Mutations in a nanobody directed at a dioxygenase ferredoxin subunit

The binder covers a patch of strands, bordered by loops and a helix, where hydrophobic side chains lie among acidic ones. This surface belongs to the naphthalene 1,2-dioxygenase system ferredoxin subunit/anthranilate 1,2-dioxygenase ferredoxin subunit from Alcaligenaceae, and the binder is a 121-residue nanobody. All structures and outcomes here come from computation, and none from experiment.

Target sequence: MTPPDDWREACLSNDLPEAGTLAVTLDEQVFCLYRVEGATYATADRCSHGRGSLSEGILEAHTIECPFHQGCFDIRTGAPTALPCNRPVKTYATREADGVVWLNTSPRDVAGQP

Starting binder sequence: QVQLQESGGGLVQAGGSLRLSCAASRSDIRGFRRNWYRQPPGMQRELVATILDSGYTSYADSVKGRFTISRDRARNTVYLQMNSLKPEDTGVYYCNALSLDGDFRSSDEYWGQGTQVTVSS

Residues are numbered sequentially along each chain, without an antibody numbering scheme. Each mutant is made from, and compared with, the best binder so far, called the working design. Mutations always refer to the binder.

Mutant 1. L52I and G102I change Leu52 in CDR2, which rests against target Glu9 and Cys11, and Gly102 in CDR3, which grazes the target's N-terminus. Given these mutations, the binder is predicted to bind about as well as before, and neither is kept. Ile52 adds target Leu12, and Ile102 reaches target Trp7, Arg95 and Trp102. The pose shifts, however, and binder Arg33 and Thr50 lose contacts, which may offset the gains.

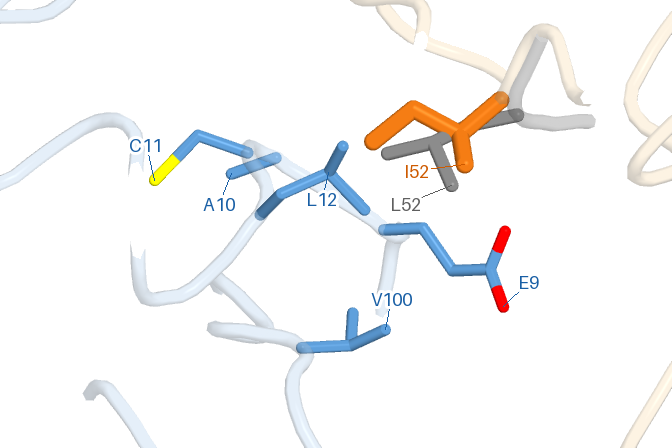
L52I near target Glu9, Cys11 and Leu12, with the old side chain gray, the new one orange and target residues blue, as in all close-ups. Here and below, any dashes link polar atoms that lie close in one sampled model; the text follows the consensus of the predictions, so the two can differ.

Mutant 2. Y56M and F104L replace two aromatic residues. Tyr56 in CDR2 touches target Cys11 and hydrogen-bonds to Asp15, while Phe104 in CDR3 lies against target Pro3, Trp7, Arg95 and Trp102. Introducing the pair greatly decreases predicted affinity. The mutant cannot be placed reliably on the target. Both replacements are hydrophobic, so the flat rings or the tyrosine hydroxyl may be what is missing.

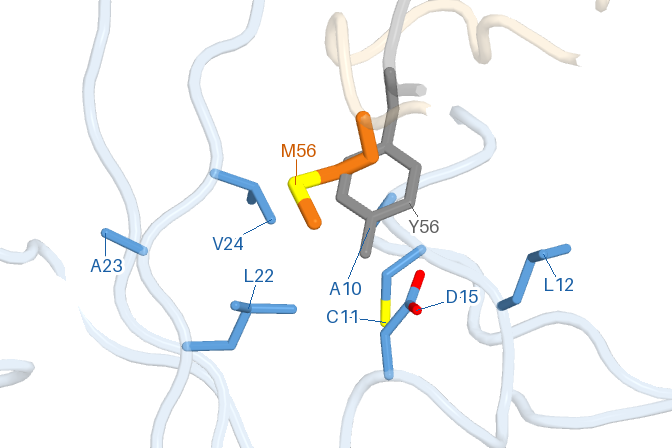
Y56M beside target Cys11, Asp15, Leu22 and Val24.

Mutant 3. R33Y and D103I alter Arg33 in CDR1 and Asp103 in CDR3. Arg33 forms a salt bridge with target Glu9, touches Val100 and hydrogen-bonds to the Asp98 backbone, whereas Asp103 only brushes target Arg95. This mutant is predicted to be less able to bind. Tyr33 retains only the Val100 contact, Ile103 makes no lasting contact, and binder Asp53 now sits near the similarly charged target Glu9. Removing a positive charge from this acidic area is a plausible cause.

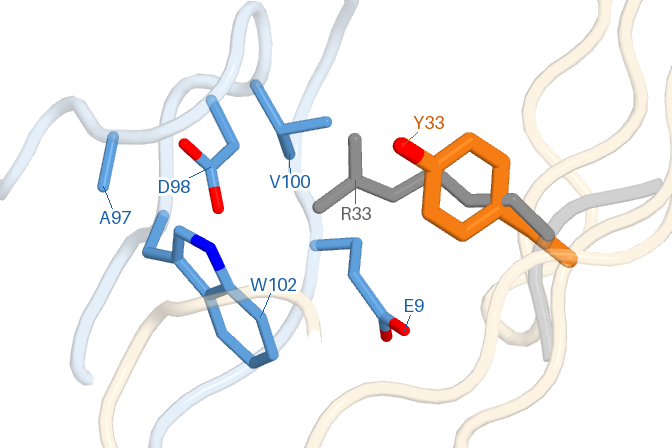
R33Y among target Glu9, Asp98 and Val100.

Mutant 4. D53E and S58I both fall in CDR2. Asp53 hydrogen-bonds through its backbone to target Glu9, and Ser58 touches target Leu12 and hydrogen-bonds to Asp15. We would expect binding to be much weaker than the working design's. No dependable binding mode emerges. Isoleucine cannot supply the serine's hydrogen bond, and a longer acid may be repelled by Glu9, but the two effects cannot be separated.

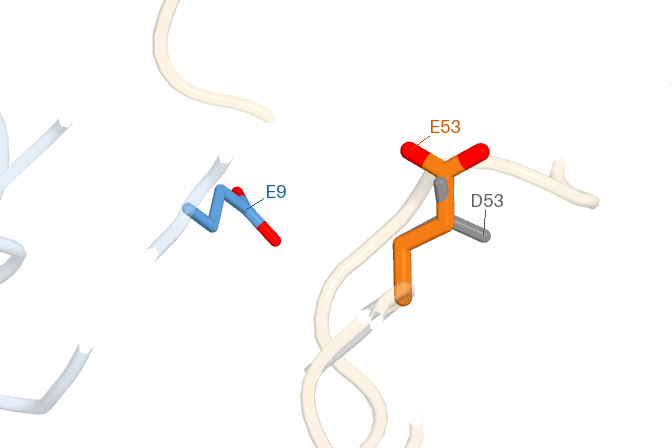
D53E beside target Glu9, with the mutant overlaid on the earlier design's pose.

Mutant 5. L52V alone shortens the side chain that contacts target Glu9 and Cys11. According to the structural model, it decreases binding. Val52 touches only target Leu12, and in the shifted pose binder Tyr56 and Ser58 lose their hydrogen bonds to target Asp15, although Ser54 gains backbone bonds. Valine may be too short to hold CDR2 in its original position.

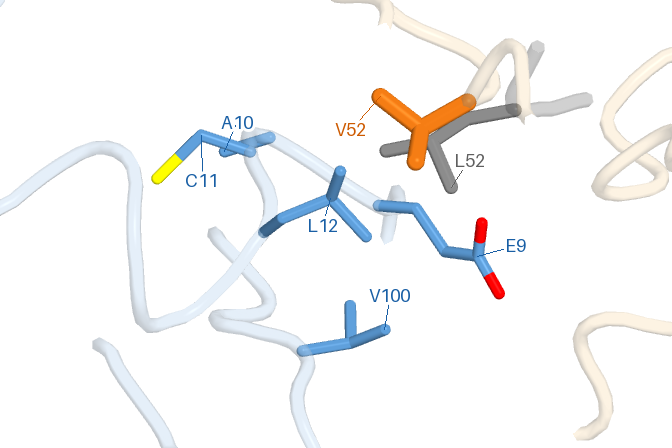
L52V near target Glu9, Cys11 and Leu12.

Mutant 6. D53H and F104K change the residue whose backbone bonds to target Glu9 and the ring beside target Trp7, Arg95 and Trp102. The mutant is predicted to fall far short of the working design, and its position on the target is uncertain. Lysine would put a positive charge next to Arg95 in a largely nonpolar site, a likely penalty, though His53 may also contribute.

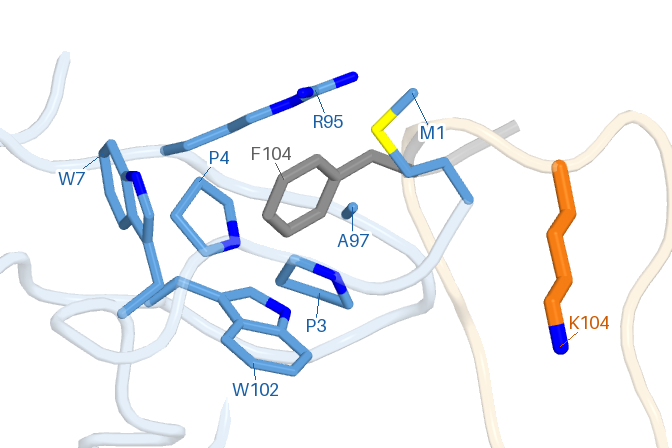
F104K near target Trp7, Arg95 and Trp102, with the mutant overlaid on the earlier design's pose.

Mutant 7. T50L enlarges a CDR2 residue that touches target Leu12. With this mutation, the binder is expected to bind far worse. The model finds no convincing arrangement of the complex. Leucine might seem a natural partner for Leu12, but there may be too little room, or threonine's branched shape may support the binder's own strand.

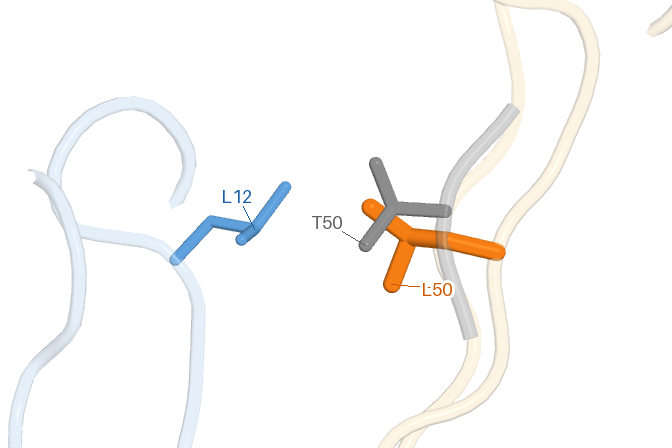
T50L beside target Leu12.

Mutant 8. I29V and G102S modify Ile29 in CDR1, which has no persistent target contact, and Gly102, which skims target Met1, Thr2 and Pro3. Introducing them increases predicted affinity, and both enter the working design. Val29 remains off the interface, while Ser102 lies against target Met1 and forms a backbone-to-backbone hydrogen bond with it. Serine may steady CDR3, since it is less flexible than glycine, but an indirect effect of Val29 is also possible.

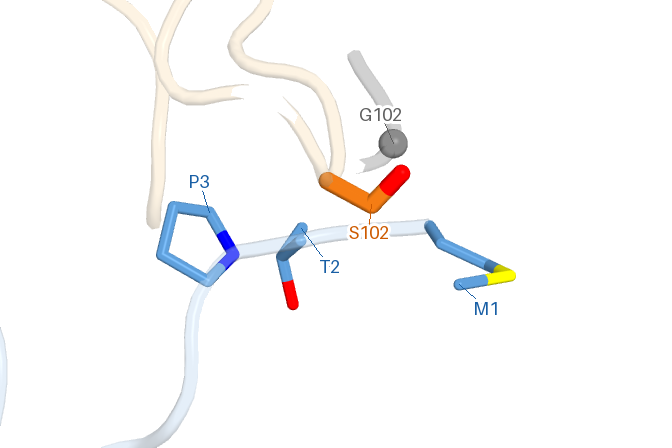
G102S near target Met1, Thr2 and Pro3.

Mutant 9. L52D and D101V replace Leu52, now against target Glu9, Cys11 and Val100, and Asp101 in CDR3, which lightly touches the target's N-terminus. The mutant is expected to be much less able to bind, and it has no well-defined placement. Asp52 would remove a hydrophobic contact and bring a negative charge toward Glu9. The share due to Val101 is unknown.

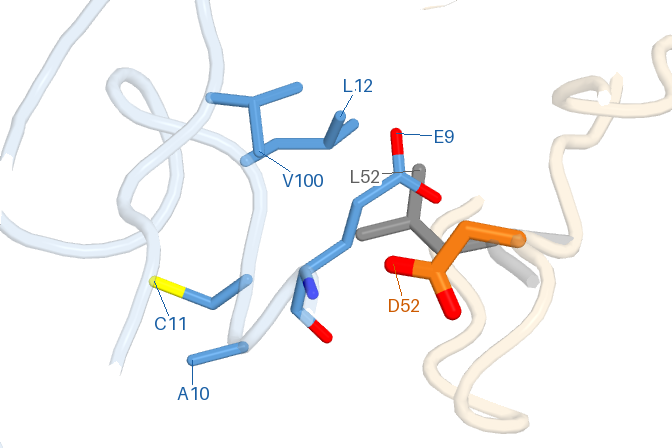
L52D near target Glu9, Cys11 and Val100, with the mutant overlaid on the earlier design's pose.

Mutant 10. L52T and D101N put neutral polar residues at the same positions, facing target Cys11 and the N-terminus respectively. We would expect binding to be far weaker than the working design's. Again the complex is not reliably modelled. Threonine is short like valine and more polar, consistent with a need for nonpolar bulk at position 52, although this mutant and the previous one also share the loss of Asp101.

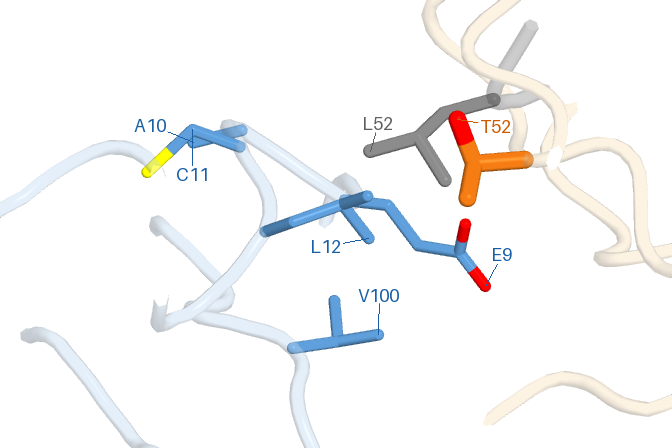
L52T near target Glu9, Cys11 and Val100.

Mutant 11. L100W and F104Y enlarge two CDR3 residues. Leu100 touches target Trp102, as does Phe104, which also meets Pro3, Trp7 and Arg95. According to the structural model, the pair sharply decreases binding. Binder Trp100 still reaches target Trp102, but Tyr104 leaves both target tryptophans and contacts Thr2, Pro4 and Arg95. The added bulk may crowd the ring out of its site.

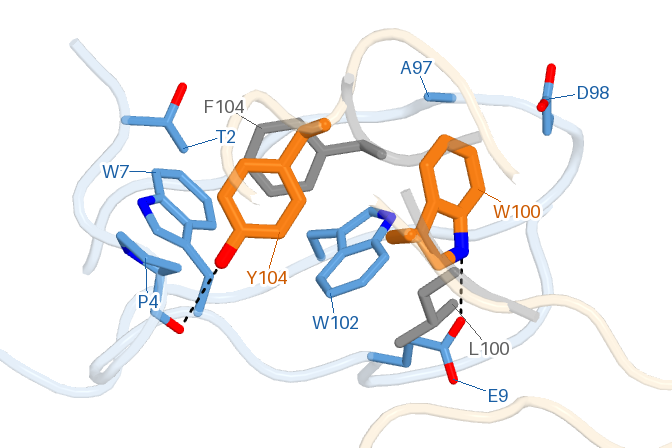
F104Y and L100W near target Thr2, Pro4, Trp7 and Trp102.

Mutant 12. Y56L removes a ring that now spans target Ala10, Cys11, Asp15, Leu22 and Val24, with a hydrogen bond to Asp15. The mutant is predicted to perform far below the working design, and no trustworthy pose is found. As the only change, it shows that Tyr56 matters in the model, probably because leucine offers neither a broad face nor a hydroxyl.

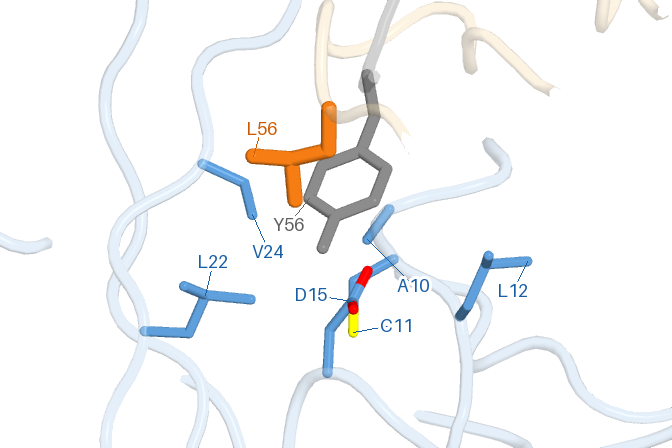
Y56L beside target Cys11, Asp15, Leu22 and Val24.

Mutant 13. L98H and L100I change two CDR3 leucines, of which Leu98 has no stable target contact and Leu100 touches target Trp102. Given both, the binder is predicted to bind better, and they are carried forward. His98 contacts and hydrogen-bonds to target Asp98, and Ile100 touches both Asp98 and Trp102. Binder Arg33 gains a salt bridge to Asp98, while Ser54 loses a bond to the target Glu9 backbone. Fuller pairing of Asp98 probably explains the gain, though neither mutation is tested alone.

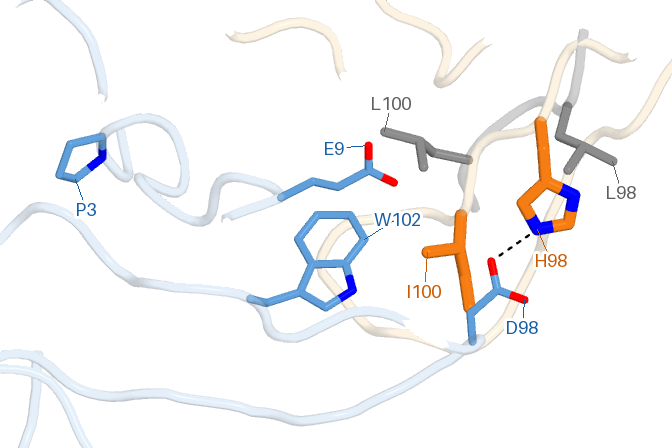
L100I and L98H near target Asp98 and Trp102.

Mutant 14. F104Y, now on its own, adds a hydroxyl to the ring lying against target Arg95, Ala97 and Trp102. Introducing it lowers predicted affinity. Tyr104 touches the same residues, so the contacts do not explain the decline. The hydroxyl may be costly to bury there.

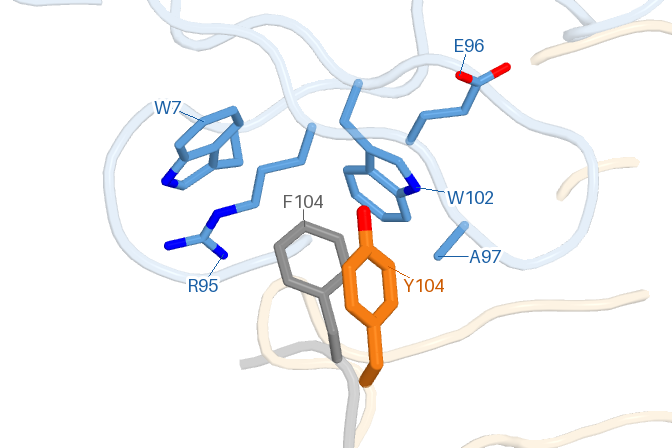
F104Y near target Arg95, Ala97 and Trp102.

Mutant 15. R33K and Y56F are conservative substitutions. Arg33 forms salt bridges with target Glu9 and Asp98, and Tyr56 touches target Cys11, Leu22 and Val24 while bonding to Asp15. The mutant is predicted to be far less able to bind, and its orientation is unresolved. Lysine keeps the charge but lacks arginine's spread of hydrogen-bond donors, and phenylalanine cannot bond to Asp15. Either loss could be responsible.

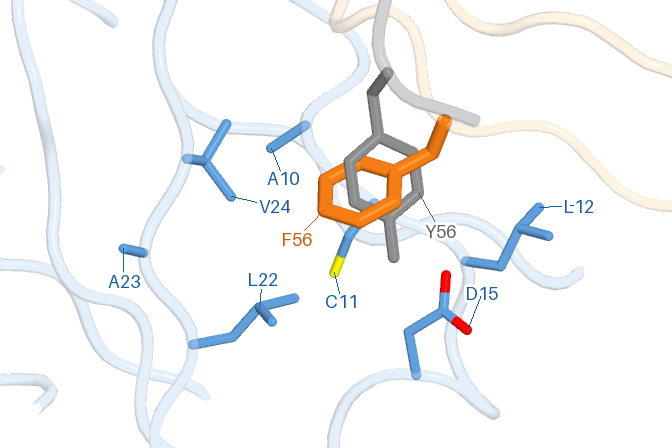
Y56F beside target Cys11, Asp15, Leu22 and Val24.

Mutant 16. S58L and F104D replace the serine that bonds to target Asp15 and the ring against target Arg95, Ala97 and Trp102. We would expect binding to be much weaker than the working design's. The model settles on no credible complex. Aspartate could in principle pair with Arg95, but that apparently cannot make up for losing the ring, the serine hydroxyl or both.

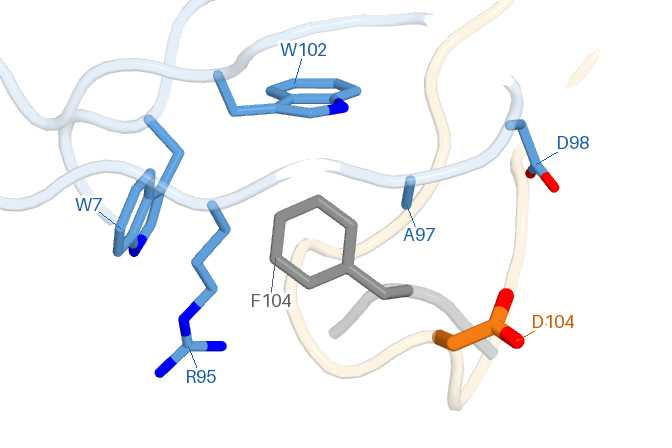
F104D near target Arg95, Ala97 and Trp102.

Mutant 17. G31I adds a branched side chain at a CDR1 position with no regular target contact. According to the structural model, it increases binding, and it is retained. Ile31 makes no lasting contact either, but its neighbors do: binder Arg30 forms a salt bridge with target Glu9, and Phe32 settles against Glu9 and Asp98. Arg33 gives up target Glu9 and Val100. Replacing the flexible glycine probably favors a loop shape that presents these neighbors to the target.

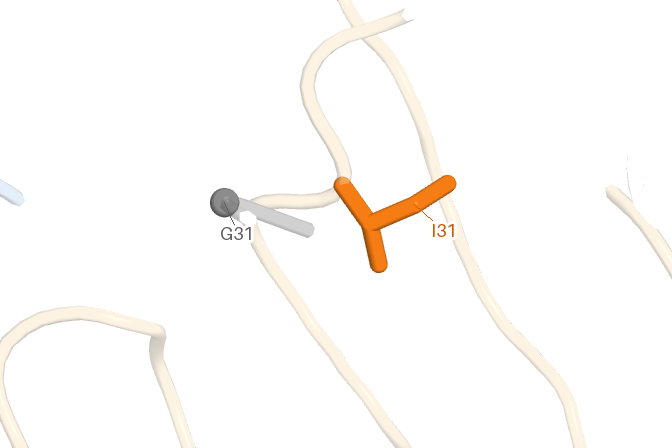
G31I with the old binder overlaid on the new pose, where no target residue is close enough to be drawn.

The best design overall is mutant 17, which carries I29V, G31I, L98H, L100I and G102S. It is predicted to bind far better than the starting binder, and its interface is modelled with confidence.

Final binder sequence: QVQLQESGGGLVQAGGSLRLSCAASRSDVRIFRRNWYRQPPGMQRELVATILDSGYTSYADSVKGRFTISRDRARNTVYLQMNSLKPEDTGVYYCNAHSIDSDFRSSDEYWGQGTQVTVSS

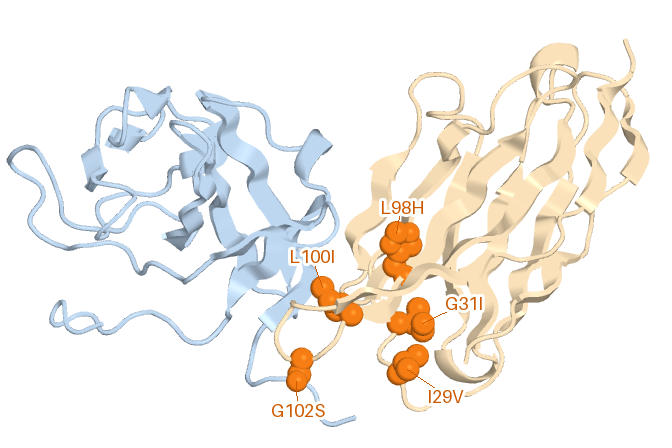
The whole final complex, with the target pale blue, the binder pale orange and side chains that differ from the start as orange spheres.

Against this target, the predictions favor positive charges and hydrogen-bond donors facing the acidic residues. Binder Arg30 pairs with target Glu9, Arg33 and His98 with target Asp98, and the hydroxyls of Tyr56 and Ser58 with target Asp15. Between these sites they favor closely fitted side chains: leucine at binder position 52 against target Cys11 and Val100, the Tyr56 ring against Cys11 and Val24, and a compact threonine at 50 against Leu12. Around target Trp102 they favor binder Phe32, Ile100 and Phe104, the last also meeting target Trp7, Arg95 and Ala97. Replacing the loop glycines also appears useful, with isoleucine at 31 and, less certainly, serine at 102.

The predictions argue against leucine at binder position 50 or 56, a shorter side chain at 52, and a hydroxyl on the ring at 104. On the weaker evidence of paired mutations, they also disfavor polar residues at 52, charged or aliphatic residues at 104, and the loss of Arg33 or Ser58.